The binder covered a mixed surface on its target, a bacterial DUF5615 domain-containing protein. The site ran from a short helix and its adjoining loop across neighboring strands, with aliphatic and aromatic side chains bordered by charged ones. The binder was a 64-residue minibinder that laid two helices against this surface.

Target sequence: MRFLADVNVPQLVITSLSSSGHDVLDLKSNNPKSTDKEIVQLARVKKRVIITLDKDFISLTQYPKHQVPTIVIRLKKQNPRNIGAHLEELLKNQKAETLEKSLTIIFEDVADSYPFKLAG

Starting binder sequence: QTKAESKRDRIRNSREFLAEMLRRIRRAYRAAVGEGSPVKIQKALDELDLFLELARDFHREANQ

Predicted structure:
Amino acid sequence: MRFLADVNVPQLVITSLSSSGHDVLDLKSNNPKSTDKEIVQLARVKKRVIITLDKDFISLTQYPKHQVPTIVIRLKKQNPRNIGAHLEELLKNQKAETLEKSLTIIFEDVADSYPFKLAG
Amino acid sequence: QTKAESKRDRIRNSREFLAEMLRRIRRAYRAAVGEGSPVKIQKALDELDLFLELARDFHREANQ
């Protein structure tokens, strides 16, 4: 899958995703000062799924013009290994096409995907 | 798309999202209670905590 990693995503997580064959655009290295709206626009243009720890993306994607596939990490334990393990489990158990049309929230013991309505 | 139309769309989407999230949490909670699983009950309560945070944020934003 193709991802865009927000600046708050640990490097270990990005490296793990890349080692698993995913294409990850790392904002820490490429666009570290982007606003949330700029991040959304970049992900839409590049056709990438956003990965972030920032719950503000849940609110932002409620605007139709800011809808983009997004994975929001809401774990109690936010160490890089725990984040990586939960992401790996999500990607193992969910179809890419579901994740690519959804807002997904990762909790400690469950991940929930909320599909966006597609413009006709 | 005007700012007023965009705000109305965001409010509608937010309400629909919160409603679906709450439905899923209610279902998970009821299943956990039916199983008698304290761990699964706590998981549903953690999801409800996030729901409350989001609902309060969305309400605050709607009044701005």

All structures and effects on binding described here were computed, and none was tested by experiment.

In the starting model, binder helix 1 ran from target Q62, Y63 and P64 to target Y114. Helix 2 reached from target D109 and F107 to target K55, I58 and S59. Each design was made from, and compared with, the best sequence up to that point, called the parent sequence. Residues belong to the binder unless identified as the target's.

## Design 1: M21W

The M21W variant was predicted to perform worse against the target than the parent sequence. M21, in helix 1, had rested against target Y114, whereas the tryptophan variant could not be placed reliably on the target. A rigid indole may have been too bulky for a space that suited flexible methionine.

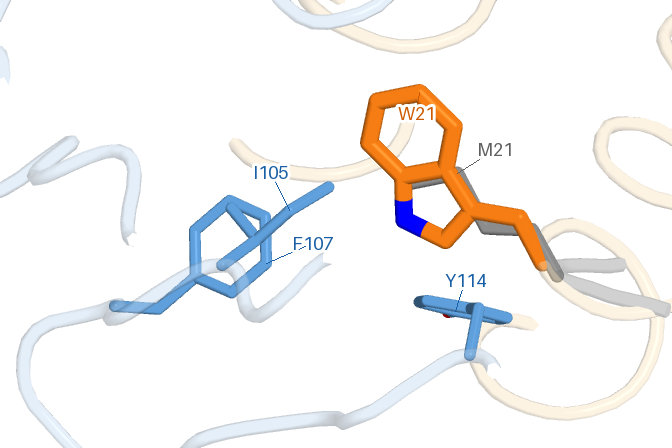
M21W, with the old side chain in gray, the new one in orange, and target I105, F107 and Y114 in blue. Here and below, any dashes link polar atoms that lie close in one sampled model; a bond that most other predictions lack is treated as absent in the text.

## Design 2: D9E

For D9E, the computed verdict was neutral. Both aspartate and glutamate at this helix 1 position lay against target P64. The mutation added a methylene while preserving the charge and the contact, and it was not retained.

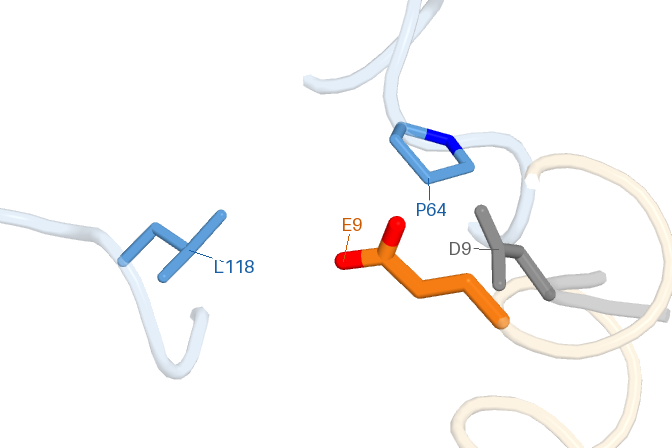
D9E beside target P64 and L118.

## Design 3: D57V

The binder bearing D57V performed like the parent sequence in the predictions. In helix 2, a salt bridge to target K55 gave way to a glancing contact with target S59, and E53 also lost its salt bridge to target R74. These ion pairs apparently contributed little net benefit, as is common where water competes for charged groups. D57 stayed.

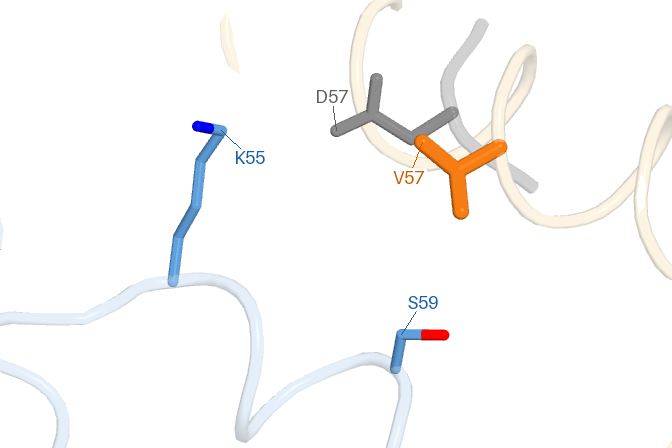
D57V with target K55 and S59.

## Design 4: F58Q

With F58Q, affinity was expected to hold steady. The helix 2 phenylalanine had leaned on target S59, while glutamine found no lasting partner on the target. The ring's contact therefore seemed dispensable in this background, but with no gain the mutation was left behind.

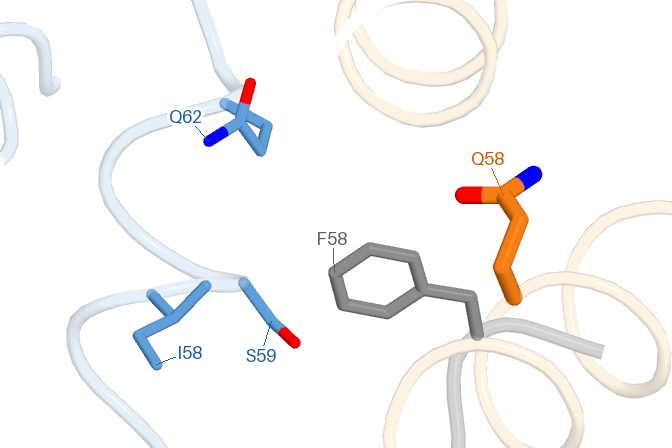
F58Q with target I58, S59 and Q62.

## Design 5: F17V

The predicted effect of F17V on binding was unfavorable. From helix 1, F17 had reached target I58, Q62, L103 and Y114, spanning the helical and strand portions of the site. The valine variant gave no dependable binding arrangement. Valine is also hydrophobic, so the loss probably reflected its shorter reach, perhaps compounded by its weaker preference for helices.

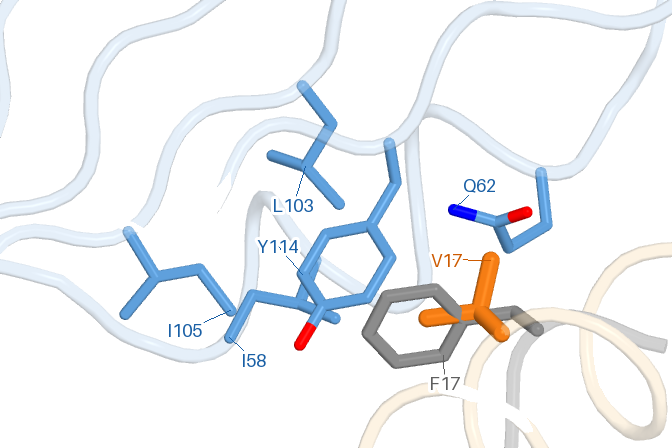
F17V among target I58, Q62, L103, I105 and Y114.

## Design 6: N13R/K43I

Modelled binding was steady with N13R/K43I. In helix 1, N13 had touched target Q62 and hydrogen-bonded to its backbone; arginine instead lay against target P64 and hydrogen-bonded to target Q67. In helix 2, I43 kept contact with target D109 but could not reproduce the lysine's salt bridge.

Elsewhere, L50 gained contact with target K55, and E53 lost its bridge to target R74. The mutations could have been individually neutral or could have offset each other. Neither was kept.

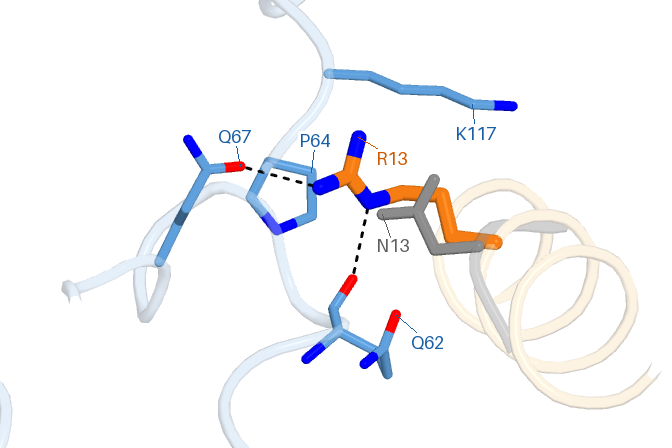
N13R with target Q62, P64, Q67 and K117.

## Design 7: E20P

The E20P variant fared worse than the parent sequence in the predictions. E20 had lain against target Y114, and with proline the binder's placement became uncertain. Proline lacks the amide hydrogen needed for helical hydrogen bonding, so it likely disturbed the stretch of helix 1 that also presented F17, M21 and R24 to that tyrosine.

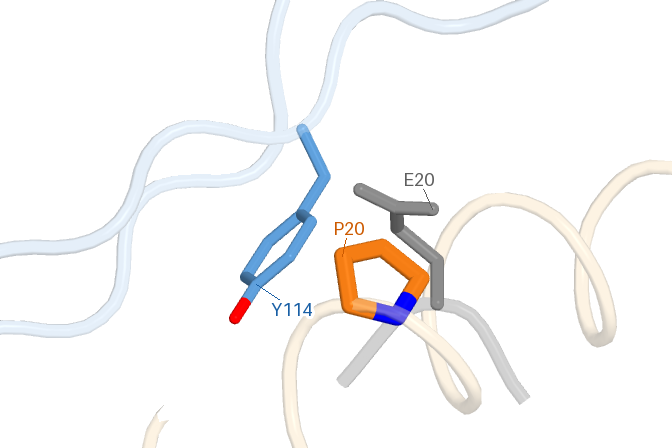
E20P beside target Y114.

## Design 8: S6E/K40R

For S6E/K40R, the computed verdict was a gain, and both mutations entered the parent sequence. S6, in helix 1, had grazed target Y63 and K65, while E6 grazed only the lysine. Position 40, in helix 2, made no persistent target contact before or after.

These contacts did not explain the improvement. Attraction between E6 and target K65 was plausible, but neither mutation was tested alone.

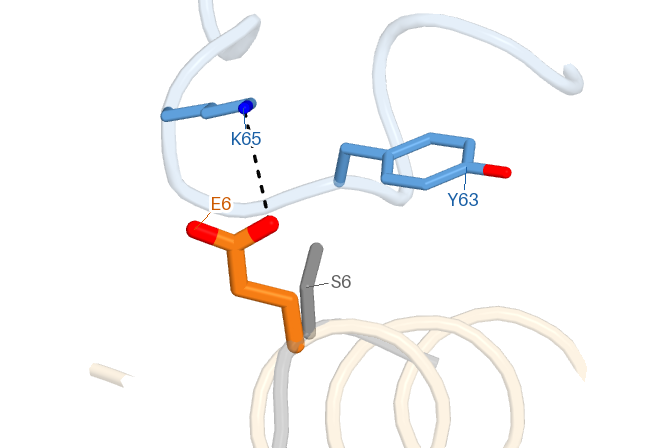
S6E with target Y63 and K65.

## Design 9: R10F

The binder bearing R10F was predicted to outperform the parent sequence by a wide margin, and it became the new parent. R10, in helix 1, had lain against target Q62 and Y63 and hydrogen-bonded to the tyrosine. Phenylalanine kept both neighbors without that bond. Meanwhile, E61 in helix 2 moved its hydrogen bond from target S59 to target Y63 and settled against that residue, and F17 lost contact with target I105.

An aromatic ring probably suited this patch because it could cover the glutamine and tyrosine without the cost of partly burying a charge, while E61 supplied a polar partner.

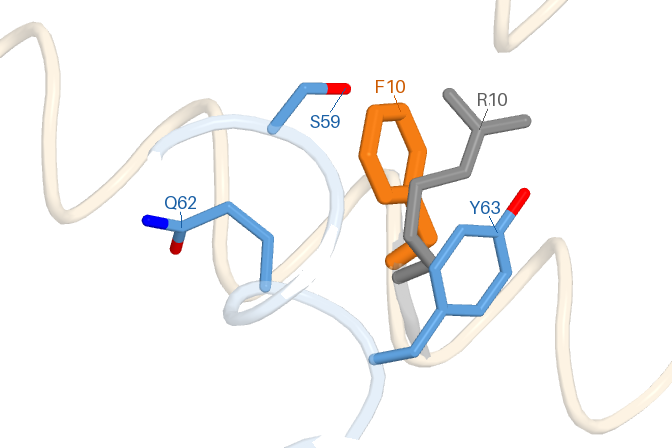
R10F with target S59, Q62 and Y63.

## Design 10: S14N/D57Y

With S14N/D57Y, affinity was expected to fall. N14, in helix 1, maintained the serine's contact with target Q62. Y57 rested on target S59, giving up both the salt bridge to target K55 and a close approach between like charges with target D56. F58 lost its contacts with target I58, S59 and Q62, while L50 gained one with target K55.

Either larger side chain might have displaced F58, but the paired mutations left the cause unresolved.

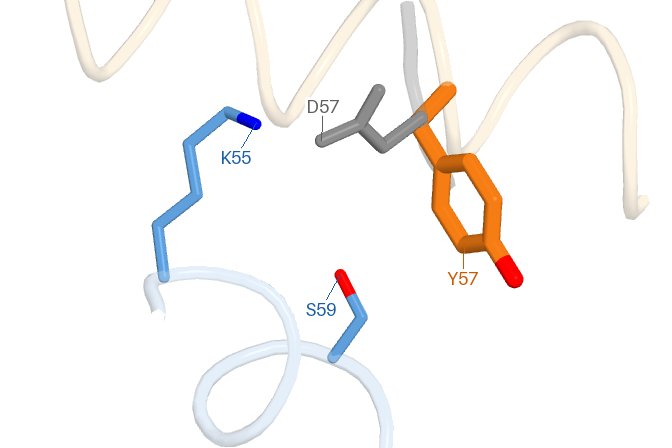
D57Y with target K55 and S59.

## Design 11: S14R

The predicted effect of S14R was strongly unfavorable. Serine had sat against target Q62, whereas arginine contacted target S59. F58 came away from target I58 and S59, although F17 gained target I105 and D57 moved clear of target D56.

The long, charged side chain probably crowded a part of the interface better suited to a small residue. The lost F58 contacts alone seemed an incomplete explanation, given the earlier tolerance of F58Q.

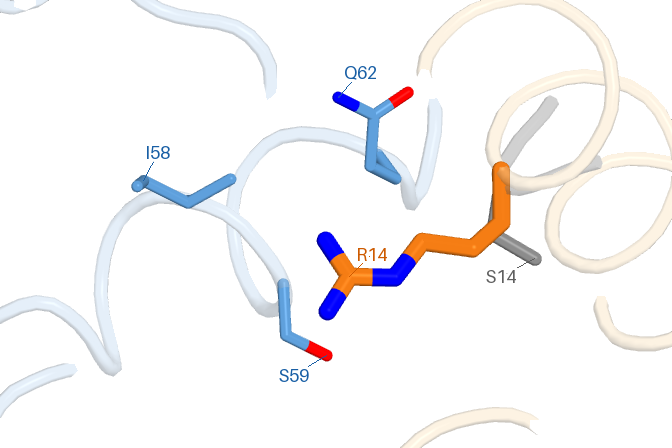
S14R with target I58, S59 and Q62.

## Design 12: F10V

Modelled binding worsened with F10V. Valine still touched target Y63 but no longer reached target Q62. S14 also lost target Q62, F58 lost target I58, and the E61 hydrogen bond returned from target Y63 to target S59. Hydrophobicity alone thus appeared insufficient at position 10, where the broad ring may also have supported the surrounding contacts. F10 stayed.

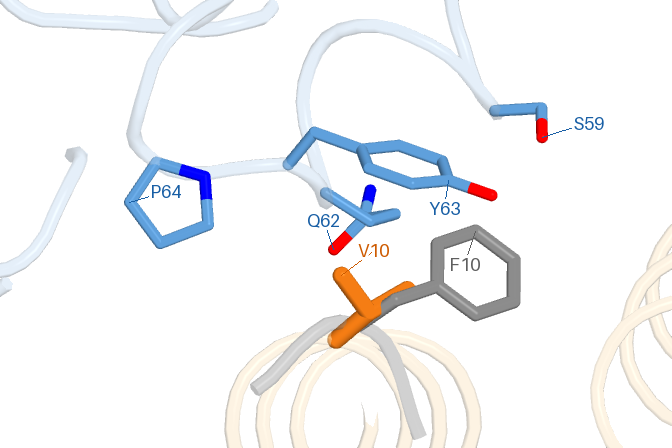
F10V with target S59, Q62, Y63 and P64.

## Design 13: L50I

The L50I variant was predicted to perform worse than the parent sequence. L50, in helix 2, had contacted target R74 and F107, and isoleucine kept only the latter. New contacts from F17 to target I105 and from M21 to target F107 did not make up the difference. Because the two side chains are isomers, the result suggested a problem of shape, with branching next to the backbone fitting this helical position less well.

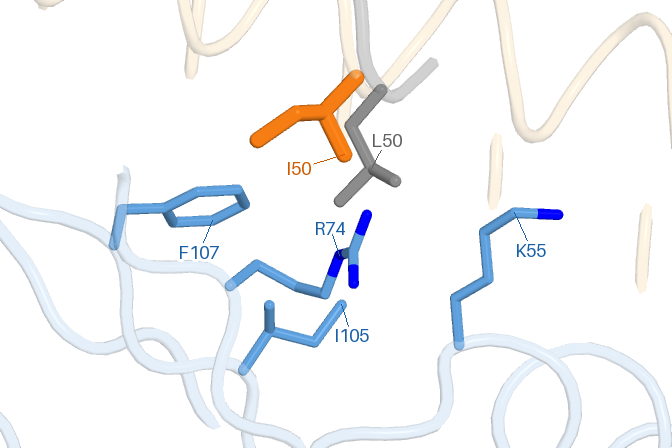
L50I with target K55, R74, I105 and F107.

## Design 14: E53K

For E53K, the computed verdict was neutral. Reversing this helix 2 charge removed the salt bridge to target R74 and left lysine just brushing target K55. As in the earlier designs that lost it, the bridge appeared expendable. The parent sequence kept E53.

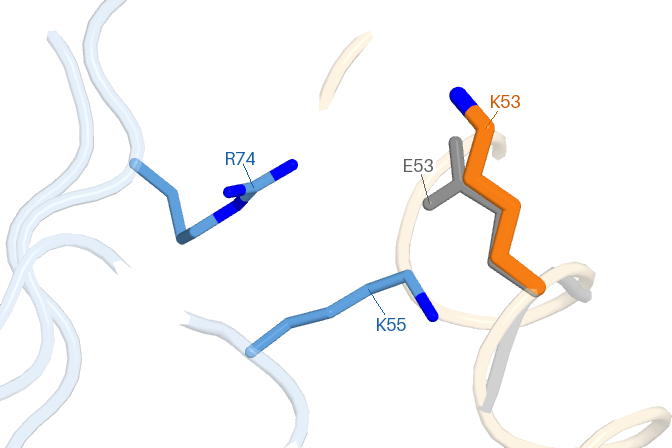
E53K with target K55 and R74.

## Design 15: E6D/L50H

The binder bearing E6D/L50H matched the parent sequence in predicted binding. In the current parent, E6 lay against target Y63 and K65 and formed a salt bridge with the lysine, all of which aspartate preserved. H50 kept target F107, lost target R74 and hydrogen-bonded to target D109.

Other contacts shifted as well. F17 exchanged target I58 for target I105, E47 gained target V110, and K43 lost its bridge to target D109. D46 stopped packing against target K76 and approached the like-charged target D109.

The histidine's hydrogen bond may have offered compensation unavailable to isoleucine, although L50H was not tested alone. Neither mutation was carried forward.

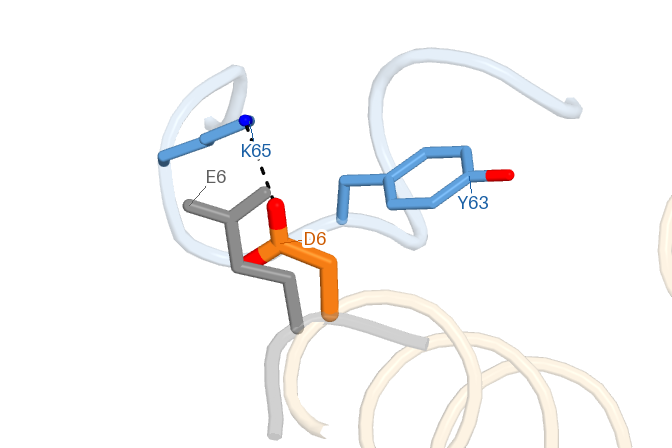
E6D with target Y63 and K65.

## Design 16: E47R

With E47R, affinity was expected to rise, and the mutation joined the parent sequence. E47, in helix 2, had rested on target F107 with its negative charge close to target D112. Arginine kept the aromatic contact, reached target V110 and formed a salt bridge with target D112. F17 also gained target I105, while K43 lost its bridge to target D109.

Turning repulsion into attraction was the likeliest reason for the gain, helped by packing along the longer side chain.

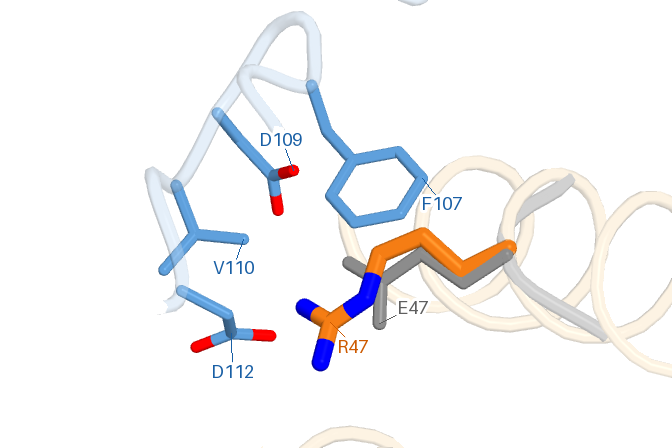
E47R with target F107, D109, V110 and D112.

## Design 17: D9E/R26L

D9E/R26L had no appreciable predicted effect on binding. Position 9 again stayed against target P64, and position 26, also in helix 1, had no stable target contact as either arginine or leucine. The unchanged contacts were consistent with the result, and the pair was not retained.

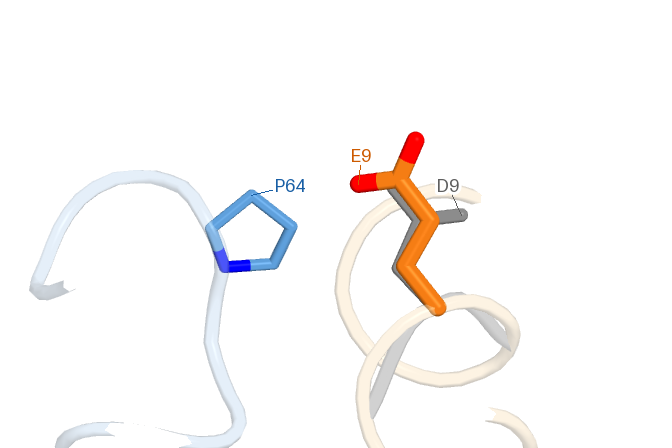
D9E beside target P64.

## The final sequence and the target's preferences

The best design overall was design 16, which carried S6E/R10F/K40R/E47R. It was predicted to bind far better than the starting sequence, and its interface was modelled with confidence.

Final binder sequence: QTKAEEKRDFIRNSREFLAEMLRRIRRAYRAAVGEGSPVRIQKALDRLDLFLELARDFHREANQ

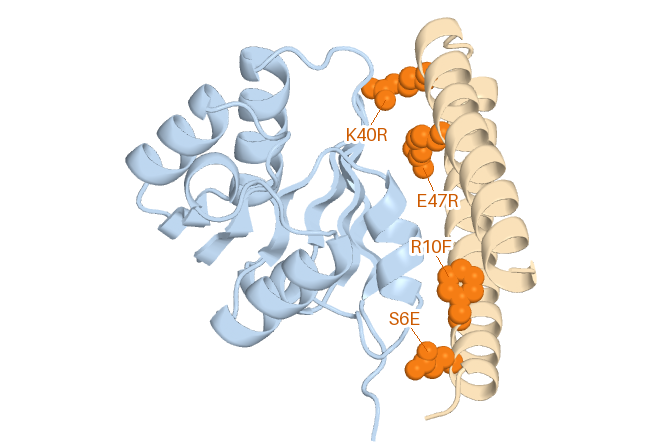
The whole final complex, with the target in pale blue, the binder in pale orange and the side chains that differ from the start as orange spheres.

Along helix 1, the predictions favored large aromatic side chains at two positions: F10 against target Q62 and Y63, and F17 across target I58, Q62, L103, I105 and Y114. Valine fell short at both. Between them, a small serine was preferred to arginine at position 14. Around target Y114, where E20, M21 and R24 gathered, the predictions argued against proline at position 20 and tryptophan at position 21.

Along helix 2, they favored arginine at position 47, which joined R24 in pairing with target D112, and leucine over isoleucine at position 50 against target F107. Histidine there was tolerated alongside E6D. An acidic residue at position 6 was compatible with target K65, though the gain from S6E was never separated from K40R.

Positions 9, 53, 57 and 58 each tolerated a single mutation, and positions 13, 26 and 43 tolerated changes made in pairs. Overall, the predictions favored aromatic coverage at positions 10 and 17, no added bulk at positions 14 and 21, an unbroken first helix and a positive charge facing target D112.